A phenylalanine on one strand of the target, a nuclear transport factor 2 family protein from Nocardiaceae, offers its aromatic ring to two helices of an 85-residue minibinder. The structures discussed here are computed models, so read every effect on binding as a prediction rather than a measurement.

Target sequence: MSDFQNSSAAAQVRALIGAHTQAQDAGRTEEIVDLYTVDGVLDVPGFGQITGRDALRAAFEGWVPTTPQRHLVANTLITVDSDDEATASSDVAFFQRGESGWAVKVLGKYEDTLRLQDGRWRFAKRATTYQA

Starting binder: SKEEEKARSFLENSVEPMFIIYSDMSDEIVDKVFARFERMIKALGKVSDQPTKEEVKLAVEMLPEFKEKFKERMRKEKAAKAAAQ

That ring is target Phe47. At the start, the binder surrounds it with Phe10 and Ser14 from helix 1 and Phe37, Met40 and Leu44 from helix 2. The loop joining these helices lies near target Gln96, Gly98 and Lys105. Each design is compared with the template, the best sequence so far.

## Design 1: positions 20 and 25

I20M+M25Q, within the binding region, is predicted to favor binding. In helix 1, binder Ile20 only grazes target Lys105 and Val106, whereas the longer Met20 packs against Tyr130. In the loop, Met25 rests on target Gln96 and Gly98, while Gln25 hydrogen-bonds to Gln96 and the Arg97 backbone. Binder Tyr22 also settles against Gln96.

A flexible hydrophobic chain plausibly suits the aromatic ring, and an amide the polar strand edge, but we cannot divide the credit. Both changes enter the template.

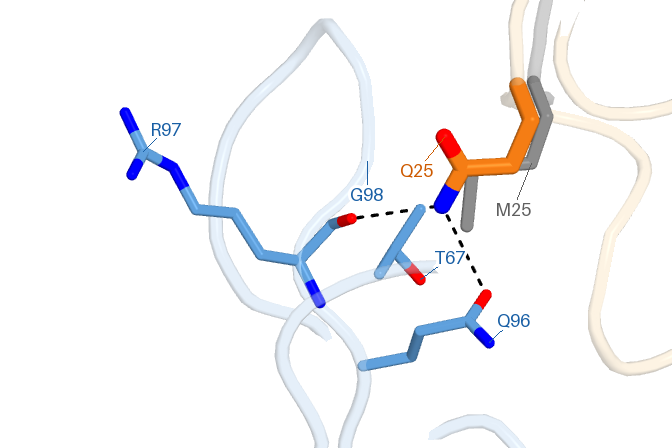
M25Q beside target Thr67, Gln96, Arg97 and Gly98, with the old side chain gray, the new one orange and target residues blue. These views use one predicted model apiece and draw its polar contacts as dashes; a bond that most other predictions lack is treated as absent in the text.

## Design 2: position 36

Next comes R36K, and predicted binding improves. Arg36, in binder helix 2, hydrogen-bonds to the backbone of target Gly62 and Val64 and packs against Gly62, Trp63 and Thr66. Lys36 keeps the Val64 backbone bond, packs on that residue and hydrogen-bonds to Thr66. Binder Val33 gains contact with Thr66 too.

The charge is unchanged, so the slimmer lysine may simply fit this target loop better. R36K joins the template.

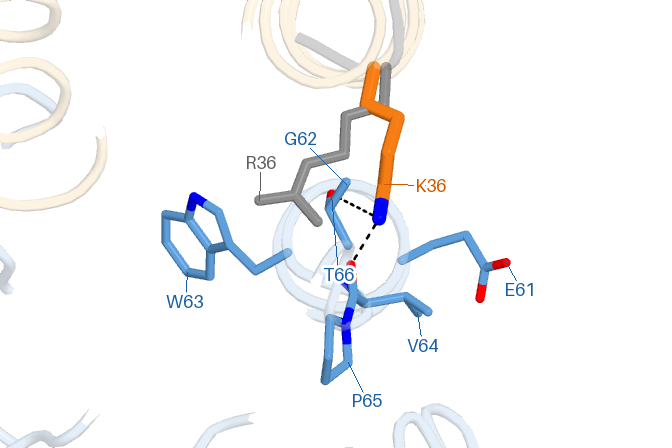
R36K against the target stretch from Glu61 to Thr66.

## Design 3: position 37

On this prediction, F37L would make binding much weaker. Both side chains pack on target Phe47 from helix 2, but with leucine, binder Leu44 loses Phe47 and Lys36 no longer packs on Val64. New hydrogen bonds to target Lys105 and Pro65 do not compensate. Leucine probably fills the space around Phe47 less well than a second aromatic ring. Phe37 stays.

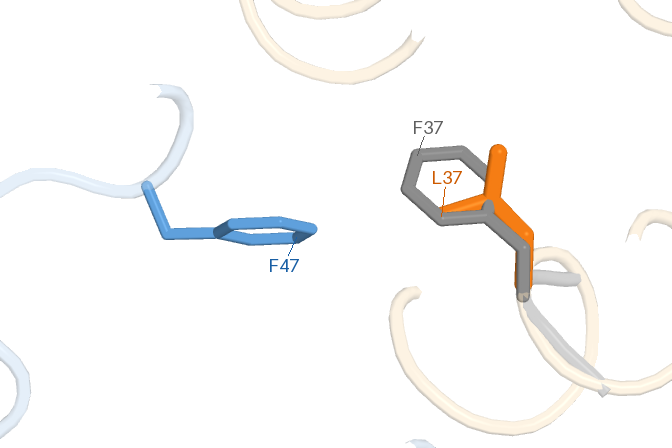
F37L next to target Phe47.

## Design 4: positions 26 and 50

S26T+Q50M disfavors binding in the model. In the binder loop, Thr26 packs on target Glu99, which Ser26 only brushes. Position 50, in another loop, makes no lasting target contact as either residue. The backbone hydrogen bond between binder Asp24 and target Glu99 disappears, while the Ile21 backbone gains one to Lys105. These contacts do not clearly explain the decline, and neither change is kept.

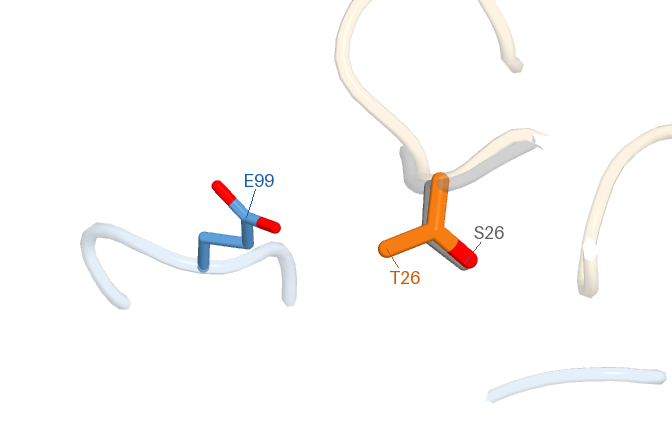
S26T beside target Glu99.

## Design 5: position 22

With Y22K, predicted binding worsens sharply. Tyr22, in helix 1, packs on target Gln96. Lys22 instead lies against target Lys105, bringing positive charges together. Binder Met18 gains contacts with Val44, Phe47 and Tyr130, but Pro17 loses Tyr130 and Ile21 loses Val106. Repulsion and the missing ring are both likely costs, and Tyr22 remains.

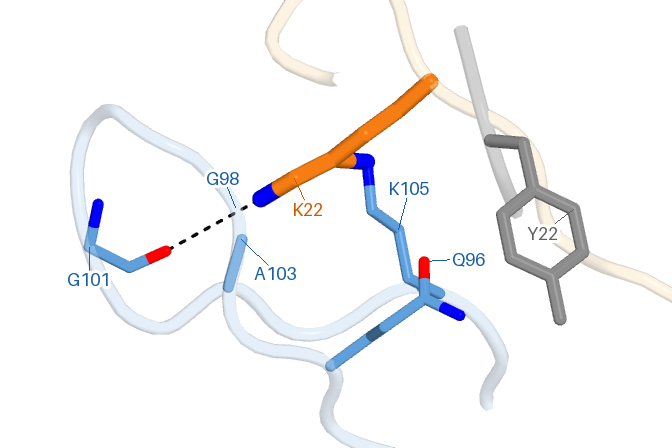
Y22K among target Gln96, Gly98, Gly101, Ala103 and Lys105.

## Design 6: positions 10 and 26

By this prediction, F10Y+S26T would leave binding about the same. Binder Tyr10 packs on target Phe47 as Phe10 does, and Thr26 again meets Glu99. The Asp24 backbone bond and the Leu44 contact with Phe47 both lapse, so neither appears essential. The template is unchanged.

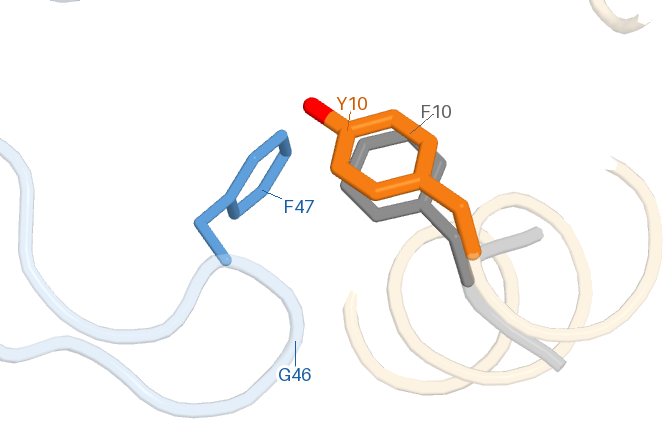
F10Y near target Gly46 and Phe47.

## Design 7: positions 17 and 50

P17T+Q50M is predicted to disfavor binding strongly. Pro17, in helix 1, packs on target Tyr130. Thr17 keeps that contact, reaches Phe47 and hydrogen-bonds to the Pro45 backbone, while Met50 still has no steady partner. However, the binder shifts on the target, and Ile21 loses Val106, Asp24 its bond to Glu99, and Leu44 its Phe47 contact.

Proline may shape the helix in a way this fit needs, although Q50M could share the blame. Both changes are dropped.

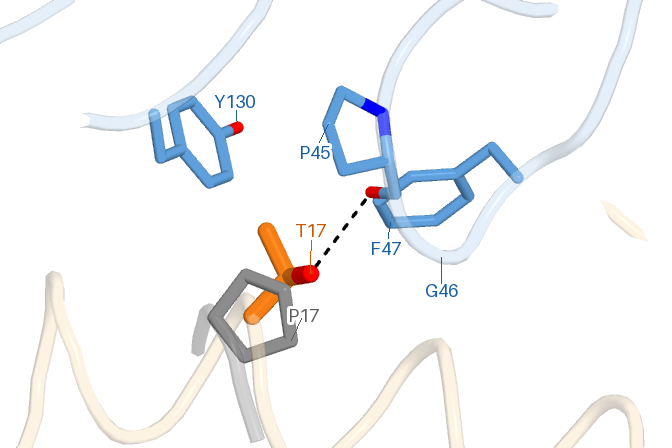
P17T with target Pro45, Gly46, Phe47 and Tyr130.

## Design 8: positions 10 and 42

The pair here is F10Y+K42I, and predicted binding holds. Tyr10 preserves the ring contact with target Phe47. Binder position 42, in helix 2, has no steady target contact as lysine or isoleucine, which may explain why losing its charge matters little. We keep the template.

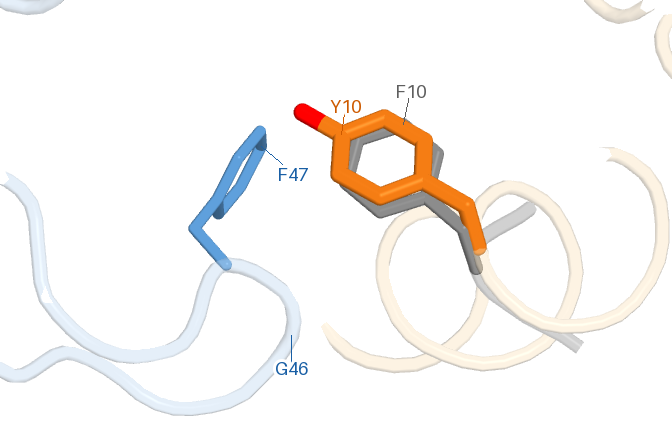
F10Y alongside target Gly46 and Phe47.

## Design 9: position 10

On this prediction, F10Y alone would make binding essentially no different. The ring still meets target Phe47, and binder Asn13 picks up Gly46 as Leu44 releases Phe47. The added hydroxyl finds no hydrogen-bond partner on the target, so it seems tolerated without being useful. Phe10 stays.

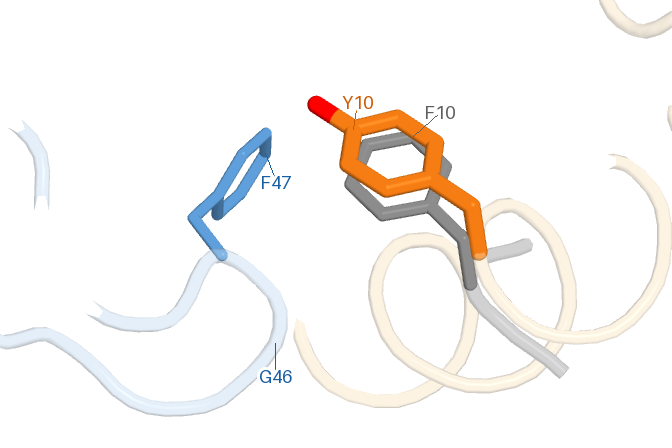
F10Y on its own, by target Gly46 and Phe47.

## Design 10: positions 10 and 41

F10V+I41W strongly disfavors binding in the model. Binder Val10 loses target Phe47 and only skims Gly46. In helix 2, Trp41 reaches Phe47, which Ile41 does not, while Ser14 loses its contact with that ring. A bulky group on the other helix apparently cannot replace the ring at position 10, or itself crowds the cluster. The pair is set aside.

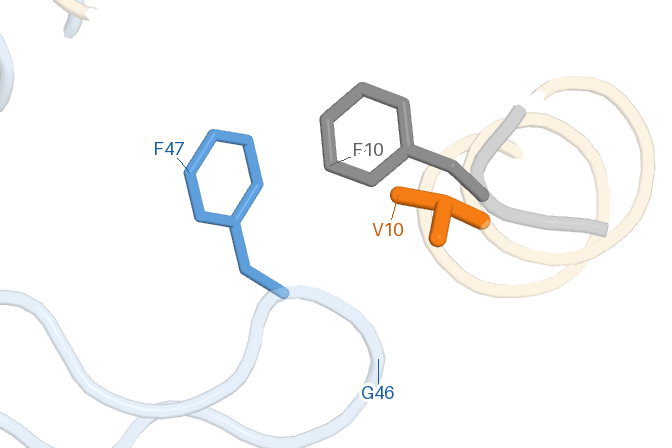
F10V close to target Gly46 and Phe47.

## Design 11: positions 26 and 81

For S26T+K81R, predicted binding holds. Thr26 adds its packing on target Glu99. Binder position 81, in helix 3, remains positive and without steady target contact. Such conservative swaps give little reason for a difference, and the template stands.

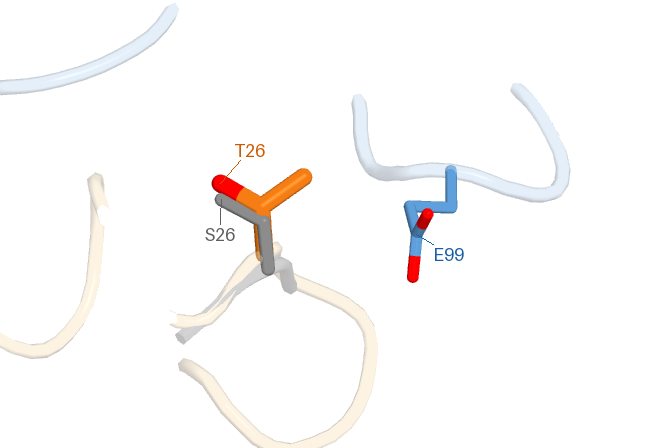
S26T near target Glu99.

## Design 12: positions 24 and 25

By this prediction, D24Y+Q25N would make binding weaker. Binder Asp24 packs on target Gly98 and shares a backbone hydrogen bond with Glu99, whereas Tyr24 scarcely reaches Glu99. Asn25, a methylene shorter than glutamine, loses the bonds to Gln96 and Arg97. Ile21 also leaves Val106. The amide probably needs its full reach, though the bulky tyrosine may contribute. Neither is adopted.

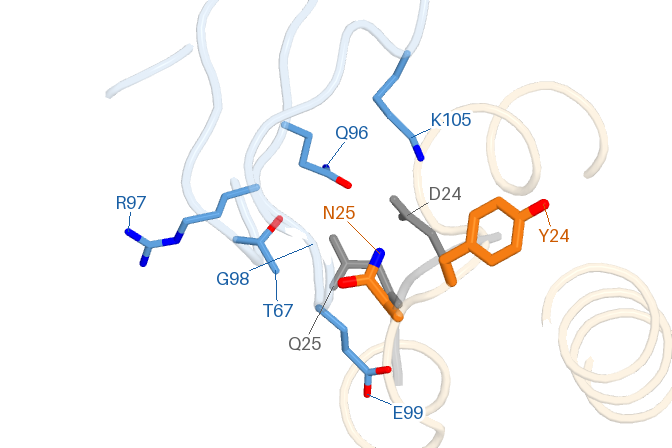
D24Y and Q25N with target Thr67, Gln96 to Glu99, and Lys105.

## Design 13: positions 24 and 43

D24P+A43G is predicted to disfavor binding strongly. The model finds no reliable placement for this binder, so we cannot read new contacts. In the template, Asp24 meets target Gly98 and Glu99, and Ala43 lightly touches Ala58. Proline restricts the loop and removes a backbone NH, while glycine may destabilize helix 2. Either could be responsible, and both are discarded.

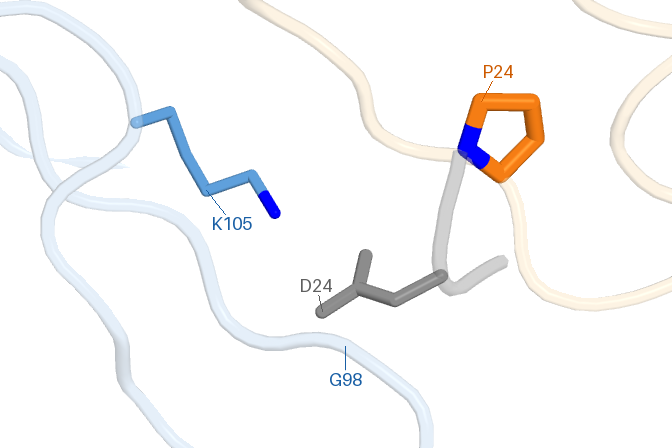
D24P, laid onto the template's pose, near target Gly98 and Lys105.

## Design 14: position 26

Now we take S26T alone, and predicted binding holds. Thr26 packs on target Glu99, and the Asp24 backbone bond gives way to one between binder Ile21 and target Lys105, as in design 4. This points to Q50M, alone or in combination, as the cost in that design, though no contact shows why. Ser26 stays.

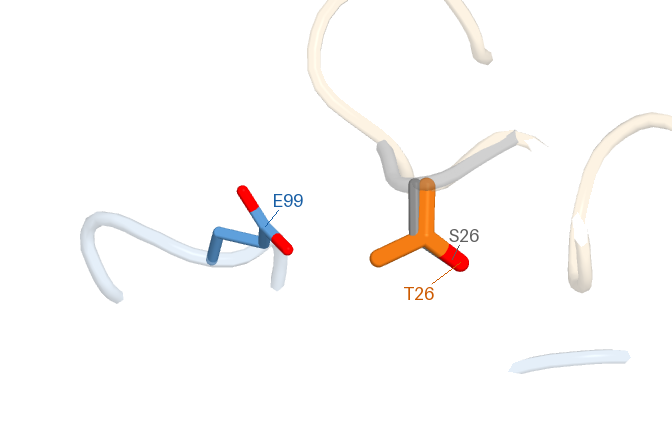
S26T on its own, against target Glu99.

## Design 15: position 51

On this prediction, P51F would leave binding much as it is. Neither residue at this binder loop position contacts the target steadily, so the new ring has little to offer. Elsewhere, Ser14 gains a hydrogen bond to the target Gly46 backbone and Leu44 loses Phe47. The template carries on.

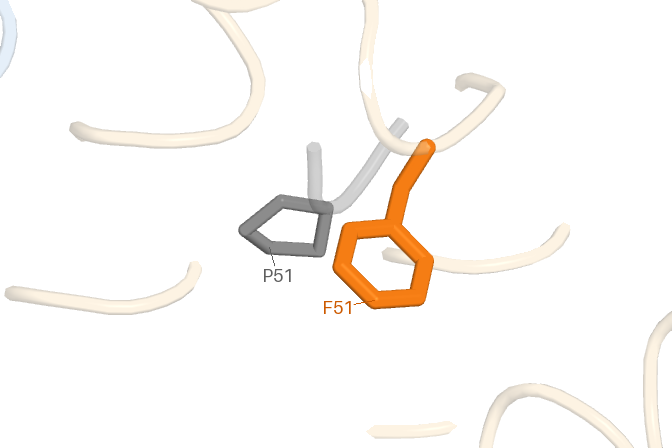
P51F, with the old binder laid onto the new pose and no target residue near enough to draw.

## Design 16: positions 25 and 36

Q25S+K36G, within the binding region, is predicted to disfavor binding. Binder Ser25 loses the hydrogen bonds to target Gln96 and Arg97. Gly36 gives up Val64 and Thr66 and merely grazes Gly62, and Val33 loses Thr66 too. Both replacements seem too short to reach their partners, though their costs cannot be separated. Gln25 and Lys36 remain.

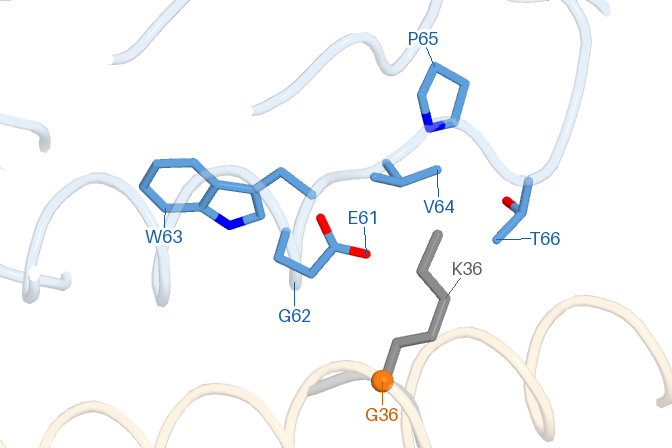
K36G facing target Glu61 to Thr66.

## Design 17: positions 14 and 24

With S14A+D24S, predicted binding holds. Binder Ala14 packs on target Phe47 as serine does, suggesting that the hydroxyl is dispensable. Ser24 trades the Gly98 and Glu99 contacts for a hydrogen bond to Lys105, while Asn13 and Pro17 gain packing on Gly46 and Pro45. The exchange appears even, and the template is retained.

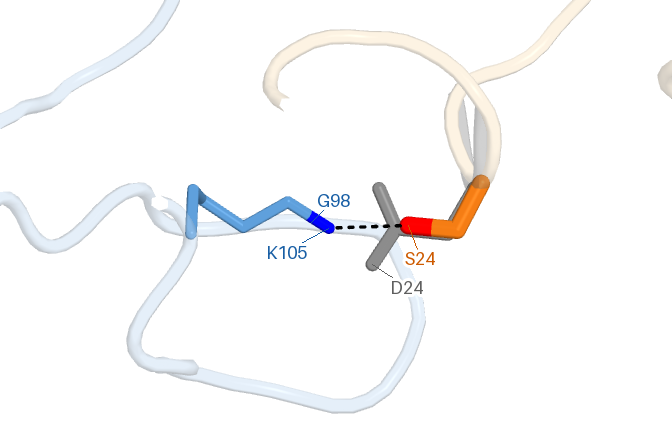
D24S between target Gly98 and Lys105.

## What the target asks of a binder

The best design overall is design 2, carrying I20M+M25Q+R36K. It is predicted to bind better than the start, with a confidently modeled interface.

Final binder: SKEEEKARSFLENSVEPMFMIYSDQSDEIVDKVFAKFERMIKALGKVSDQPTKEEVKLAVEMLPEFKEKFKERMRKEKAAKAAAQ

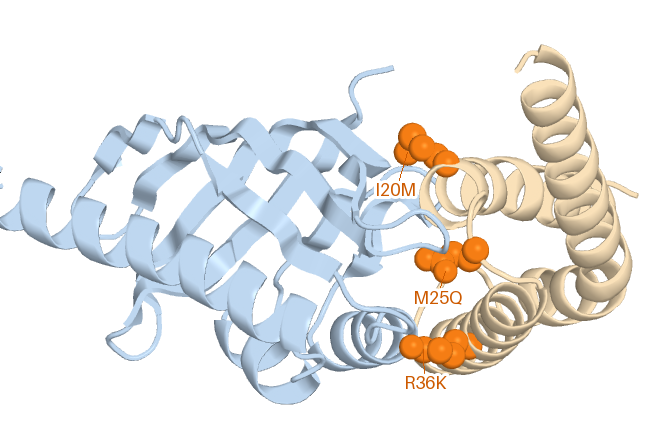
The final complex, with the target pale blue, the binder pale orange and the side chains that differ from the start as orange spheres.

The predictions favor a hydrophobic enclosure for target Phe47, with phenylalanine at binder position 37, phenylalanine or tyrosine at 10, and a small residue at 14. Binder Met40, Leu44 and Val47, never varied here, extend the packing along the target helix spanning Asp54 to Trp63. On helix 1, the favored design sets Pro17 and Met20 against target Tyr130, Ile21 against Phe94 and Val106, and Tyr22 against Gln96.

At the polar margins, the predictions favor side chains with reach: glutamine at binder position 25 for target Gln96 and Arg97, and lysine at 36 for Val64 and Thr66. Position 24 accepts aspartate or serine, and positions 26, 42, 51 and 81 tolerate the swaps tried.

The predictions argue against shrinking Phe37 or placing a positive charge at binder position 22, near target Lys105. With less certainty, because these changes come in pairs, they also discourage removing the ring at 10, replacing Pro17, shortening 25 or 36, and introducing tyrosine or proline at 24, tryptophan at 41, glycine at 43 or methionine at 50.